Biochemist: The target is a DUF4258 domain-containing protein: MAVLKKIHEFGKRNRIEFTHHARLRMYKRGISAEDIRECLLKGRIVESHPNDRPYPSYLLFLEDKYLYTVCAVAETKIYIITAYYP

The starting nanobody is: QVKLEESGGGLVQAGRSLRLSCAASEHLDSLNSIGWFRQAPGKERESVAVIMPAIDKTSYADSVKGRFTISRDNAKKTLYLQMNSLKPEDTAVYYCAAKTFENLAKYSWGQGTQVTVSS

Predicted starting complex, target first:
Amino acid sequence: MAVLKKIHEFGKRNRIEFTHHARLRMYKRGISAEDIRECLLKGRIVESHPNDRPYPSYLLFLEDKYLYTVCAVAETKIYIITAYYP
Amino acid sequence: QVKLEESGGGLVQAGRSLRLSCAASEHLDSLNSIGWFRQAPGKERESVAVIMPAIDKTSYADSVKGRFTISRDNAKKTLYLQMNSLKPEDTAVYYCAAKTFENLAKYSWGQGTQVTVSS
Repeated sequence: MAVLKKIHEFGKRNRIEFTHHARLRMYKRGISAEDIRECLLKGRIVESHPNDRPYPSYLLFLEDKYLYTVCAVAETKIYIITAYYP
Repeated sequence: QVKLEESGGGLVQAGRSLRLSCAASEHLDSLNSIGWFRQAPGKERESVAVIMPAIDKTSYADSVKGRFTISRDNAKKTLYLQMNSLKPEDTAVYYCAAKTFENLAKYSWGQGTQVTVSS
């Protein structure tokens, strides 16, 4: 709902920060930064953790690529925590 | 799953300090988040201080800001909570809890350590 709009906006505005952990996992798994951005723009939320601290976290799923992305949604950017294929 | 063991609780006079420790079975950088929660009798469990190691961001409950400090020793796989200027309202069971990158649905919890602050 509202958070999905926020995730889409961060994806559109390229307000995305990849953690070191995420970059290592993406490299090993053949996931590109553009794959992640597409997941933010077109994916659906499959798990919501709005009360997580320091920031709310979400699991997104992009059906077209069978891609999961774990993110933390801060005030001005989205952090990519990890990503994986099933 | 990550195993967590708290220590350092006890009975302490108001105004004094305690330091809690949490020994983890994994490197802290392998965790999505790790932190301290507390539950006072008859109340719901609340977050006290939580860190996301990957982005080095920390949050504190408003009631403890300026008095409590979370810190870590990565080499020892240990999380700390320095609790200064303790108040009777801080009396609770304190829990260490963590989430892994692969399972954000559930925290893994320690067994808890009692902190009792007397007037």

Structural biologist: All structures and outcomes here are a model's predictions, likely but unconfirmed by experiment.

Biochemist: What does I55->Y do in the binder's CDR2?

Structural biologist: It is predicted to be strongly deleterious. Isoleucine rests against target Y55 and Y79, whereas tyrosine keeps Y79 but trades Y55 for T19. The larger ring may fit poorly against that aromatic pair.

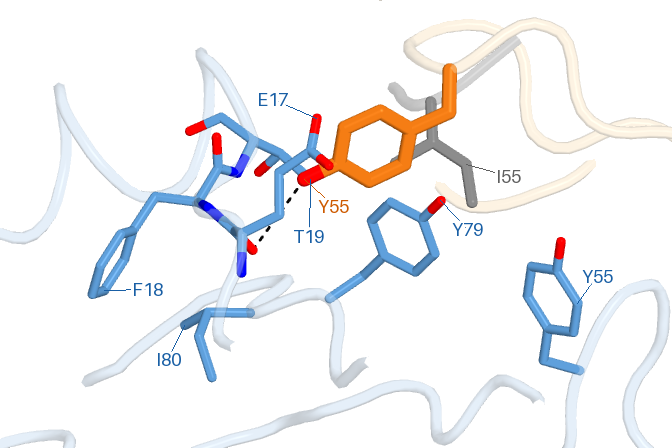
I55->Y near target T19, Y55 and Y79, with the old side chain gray, the new one orange and target residues blue. Here and below, any dashes link polar atoms that lie close in one sampled model; the discussion ignores those that don't recur across predictions.

Biochemist: How about N32->Y in CDR1 with A105->S in CDR3?

Structural biologist: The pair is predicted to be neutral. Both original residues only graze the target. Tyrosine now leans on target I81 and serine hydrogen bonds to target E47, but without evident gain, so the start remains the incumbent.

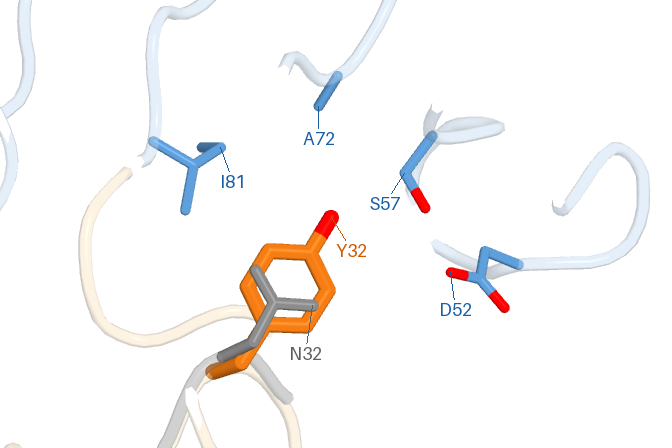
N32->Y near target S57, A72 and I81.

Biochemist: And N32->I with the CDR2 swaps I55->A and K57->D?

Structural biologist: That variant comes out behind in the prediction. Isoleucine meets target I81 and aspartate hydrogen bonds to target Y55, but alanine loses that tyrosine and aspartate drops lysine's contact with target P54. Binder E102 also loses its salt bridge to target R25. The losses may outweigh the gains.

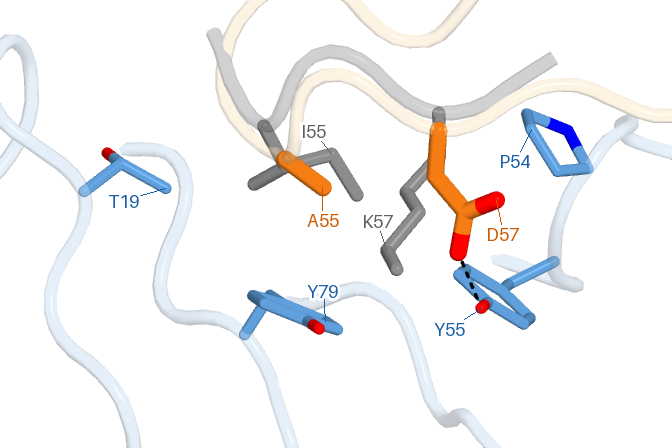
K57->D and I55->A near target P54, Y55 and Y79.

Biochemist: What about T58->V in CDR2, plus F101->Q and E102->D in CDR3?

Structural biologist: Predicted binding is about unchanged. Position 58 skims target P54 either way. Glutamine keeps target I81 but loses H21, and the shorter aspartate gives up the bridge to target R25, suggesting that bridge is dispensable. None is kept.

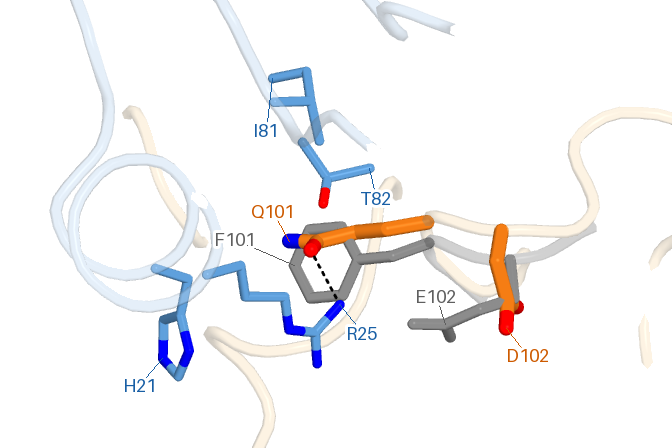
F101->Q and E102->D near target H21, R25 and I81.

Biochemist: What does L104->I do in CDR3?

Structural biologist: It is predicted to boost binding and gives the new incumbent. Leucine lies against target V70. Isoleucine adds target H49, S57 and Y58, plus a backbone hydrogen bond to H49. Branching nearer the backbone may seat the loop more snugly on these strands.

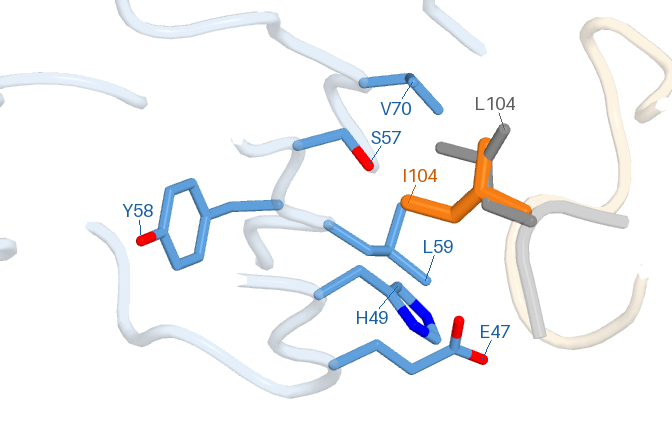
L104->I near target H49, S57, Y58 and V70.

Biochemist: Then A54->F in CDR2, with F101->L and the reversal I104->L?

Structural biologist: This variant comes out ahead in the prediction, and all three swaps carry forward. Alanine touched target T19, while phenylalanine covers H21 and I81. Leucine at 101 keeps those same two and adds target T82. Leucine at 104 packs less widely but retains target V70 and the backbone bond to H49. Binder F54 and L101 may share their patch well, though this variant cannot apportion credit.

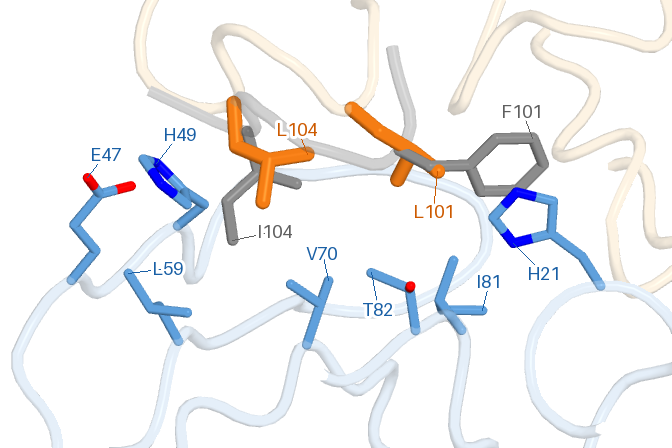
I104->L and F101->L near target H21, H49, V70, I81 and T82.

Biochemist: How do F54->I, S59->T and L104->Y fare?

Structural biologist: They are predicted to diminish binding sharply. Isoleucine keeps target H21 and I81 and adds T19, and threonine in CDR2 still meets target P54. Tyrosine stays on target V70 but loses the backbone bond to H49. Its bulk might displace the loop, or the ring at 54 may be missed.

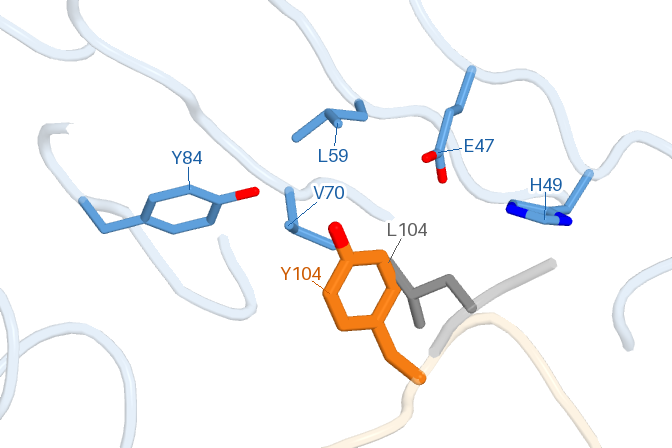
L104->Y near target H49, L59 and V70.

Biochemist: And N32->E with L101->F?

Structural biologist: The prediction puts this far behind. Glutamate, like asparagine, only brushes target I81, while phenylalanine keeps target H21 and I81 but loses T82. A charge beside a hydrophobic residue and a poorly fitting ring could both contribute.

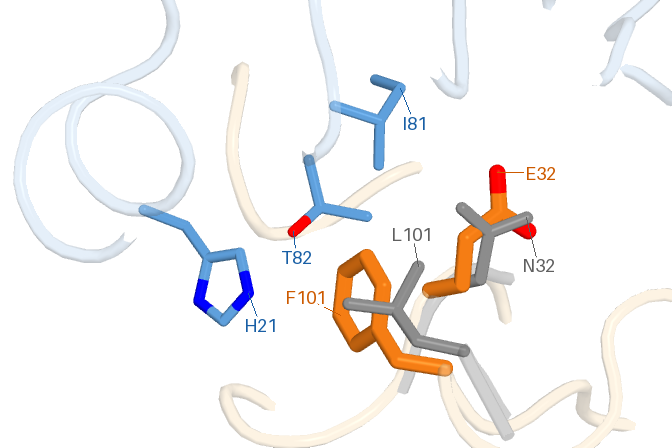
L101->F and N32->E near target H21, I81 and T82.

Biochemist: What of F54->H with Y107->F in CDR3?

Structural biologist: Together they are predicted to destabilize the complex greatly. Histidine keeps target H21 but exchanges I81 for T19, while position 107 hardly reaches target D52 either way. The smaller, more polar ring probably covers the hydrophobic I81 less well.

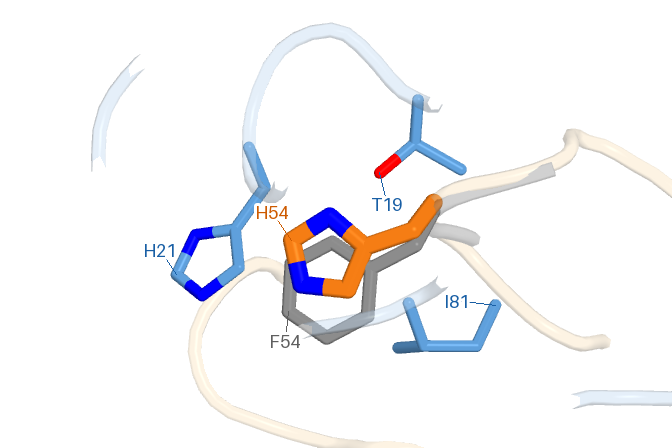
F54->H near target T19, H21 and I81.

Biochemist: Suppose V50->I and I55->V in CDR2 accompany L101->F?

Structural biologist: That is predicted to be highly deleterious. The original residues contact target R53, the Y55 and Y79 pair, and the patch around I81, respectively. The variant cannot be placed reliably on the target, so there are no new contacts to explain it.

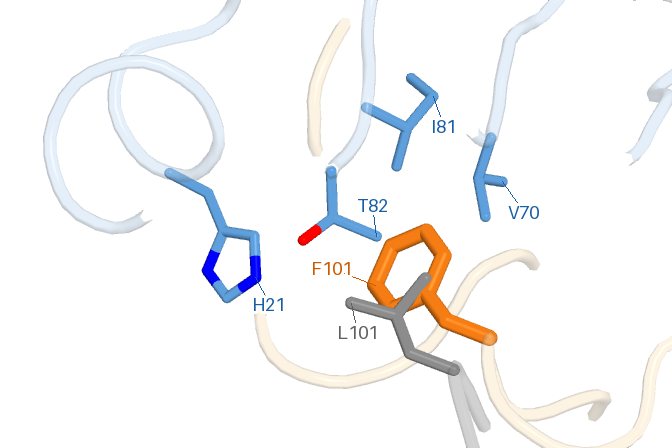
L101->F near target H21, I81 and T82.

Biochemist: What happens with L101->Q and A105->L?

Structural biologist: The variant is predicted to bind much more weakly. Leucine at 105 gains target E47, H49, L59 and V70, with a backbone bond to H49. Glutamine keeps target H21 and hydrogen bonds to R25, but leaves I81 and T82. The additions apparently cannot replace that packing, although neither swap is isolated.

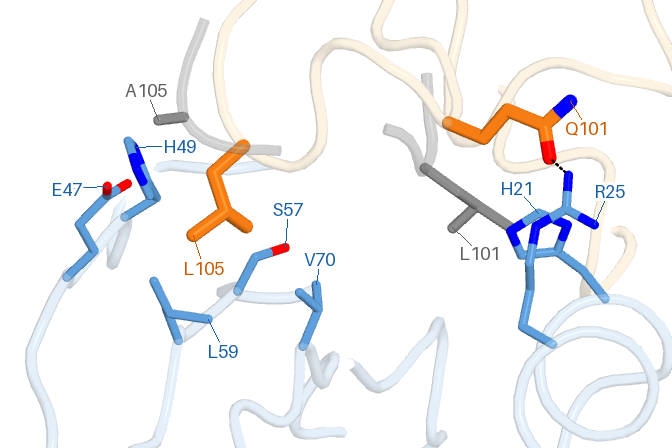
A105->L and L101->Q near target H21, R25, E47 and H49, with the old binder laid onto the new pose.

Biochemist: And F54->L with S59->N?

Structural biologist: These are predicted to diminish binding. Leucine holds target H21 but loses I81, while asparagine adds target R53 to P54. Binder N32 also gains a hydrogen bond to target S57. Reduced coverage of I81 is a plausible cost.

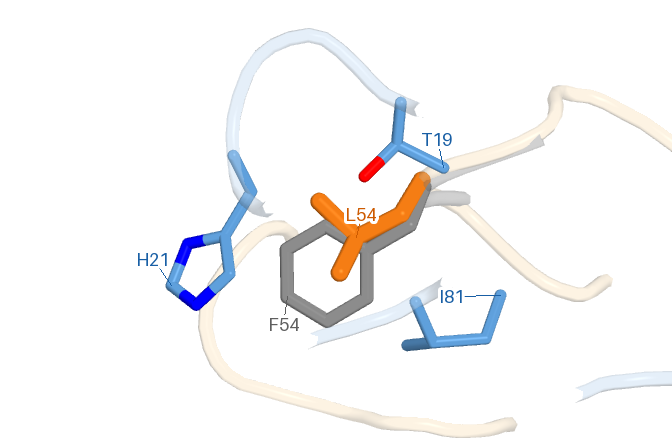
F54->L near target T19, H21 and I81.

Biochemist: How about N32->L with E102->R?

Structural biologist: The pair is predicted to be beneficial, and both join the incumbent. Leucine settles against target I81, which asparagine scarcely reached. Position 102 has no lasting target contact in this background, before or after. Added hydrophobic packing is the visible explanation, but the charge reversal may contribute.

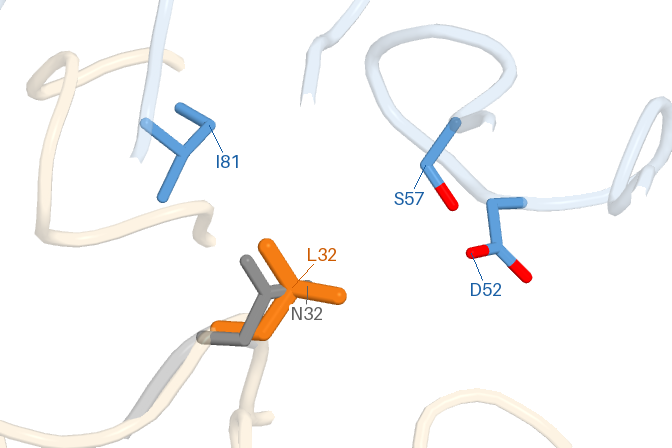
N32->L near target D52, S57 and I81.

Biochemist: From there, what do L32->Y and A105->R do?

Structural biologist: They come out level in the prediction, so the incumbent stays. Tyrosine keeps target I81, adds V70 and hydrogen bonds to S57, and arginine forms a salt bridge with target E47. However, binder L104 loses its backbone bond to target H49, perhaps offsetting those gains.

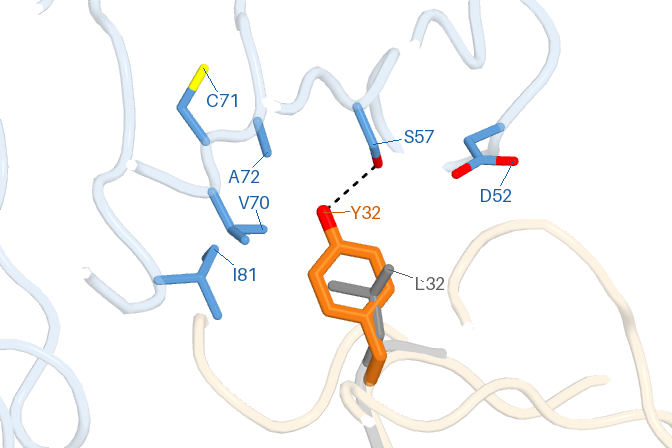
L32->Y near target S57, V70 and I81.

Biochemist: What about L101->F alone?

Structural biologist: It is predicted to destabilize the complex severely. Phenylalanine retains target I81 and T82 but loses H21. This isolates a preference for leucine in the incumbent. With binder F54 on the same patch, a second ring may be hard to accommodate.

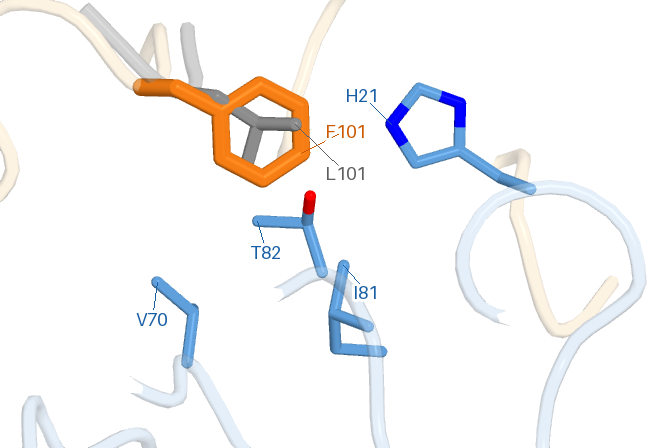
L101->F near target H21, V70, I81 and T82.

Biochemist: And M52->P in CDR2?

Structural biologist: It falls far behind in the prediction. Methionine lies against target P54 and A72, whereas the proline variant has no trustworthy placement. Proline lacks methionine's reach and constrains the backbone, so it may both remove packing and distort the loop.

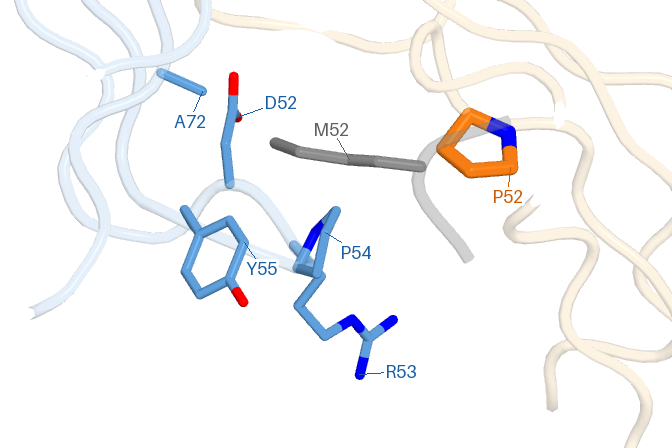
M52->P near target P54, Y55 and A72.

Biochemist: What do V50->T and Y107->K do?

Structural biologist: They are predicted to be neutral and are not kept. Threonine, similar in shape to valine, preserves the contact with target R53. Lysine, like tyrosine, only skirts target D52, forming no salt bridge despite the opposite charge.

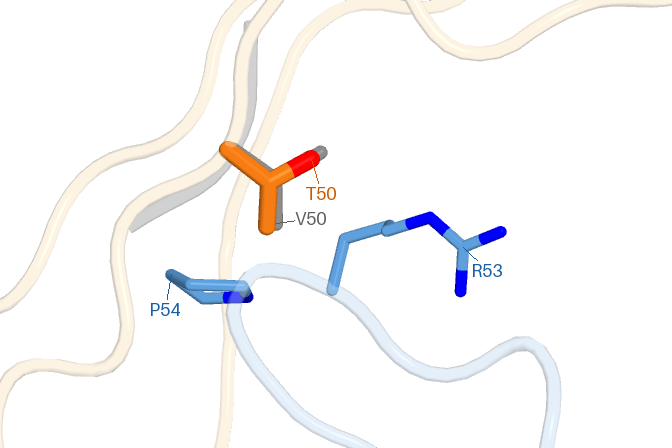
V50->T near target R53 and P54.

Biochemist: Which design is best overall?

Structural biologist: The one carrying N32->L, A54->F, F101->L and E102->R. It is predicted to bind far more tightly than the start, with a confidently modelled interface: QVKLEESGGGLVQAGRSLRLSCAASEHLDSLLSIGWFRQAPGKERESVAVIMPFIDKTSYADSVKGRFTISRDNAKKTLYLQMNSLKPEDTAVYYCAAKTLRNLAKYSWGQGTQVTVSS

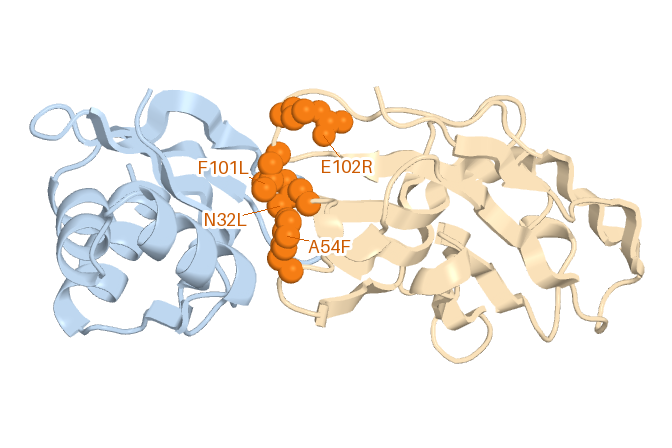
The final complex, with the target pale blue, the binder pale orange and side chains that differ from the start as orange spheres.

Biochemist: So what does this target want from a binder?

Structural biologist: The predictions favor well-fitted hydrophobic coverage of target I81 by binder L32, F54 and L101, with the latter two also covering target H21. Leucine at 101 has the most direct support. At binder 104, they favor leucine or isoleucine against target V70, with a backbone bond to H49.

Elsewhere, the favored design keeps the flexible M52 on target P54 and A72, and the branched I55 on target Y55 and Y79. Binder V50, K57 and S59 line the target loop from R53 to Y55, and binder K99, never varied, pairs with target D52.

The predictions disfavor proline at binder 52, tyrosine at 55, and phenylalanine at 101 alongside F54. Every variant replacing F54 also falls behind, though always with other swaps. Extra contacts from binder 105 bring no net predicted gain in the combinations tried, so preserving the central packing appears to matter more than adding contacts around it.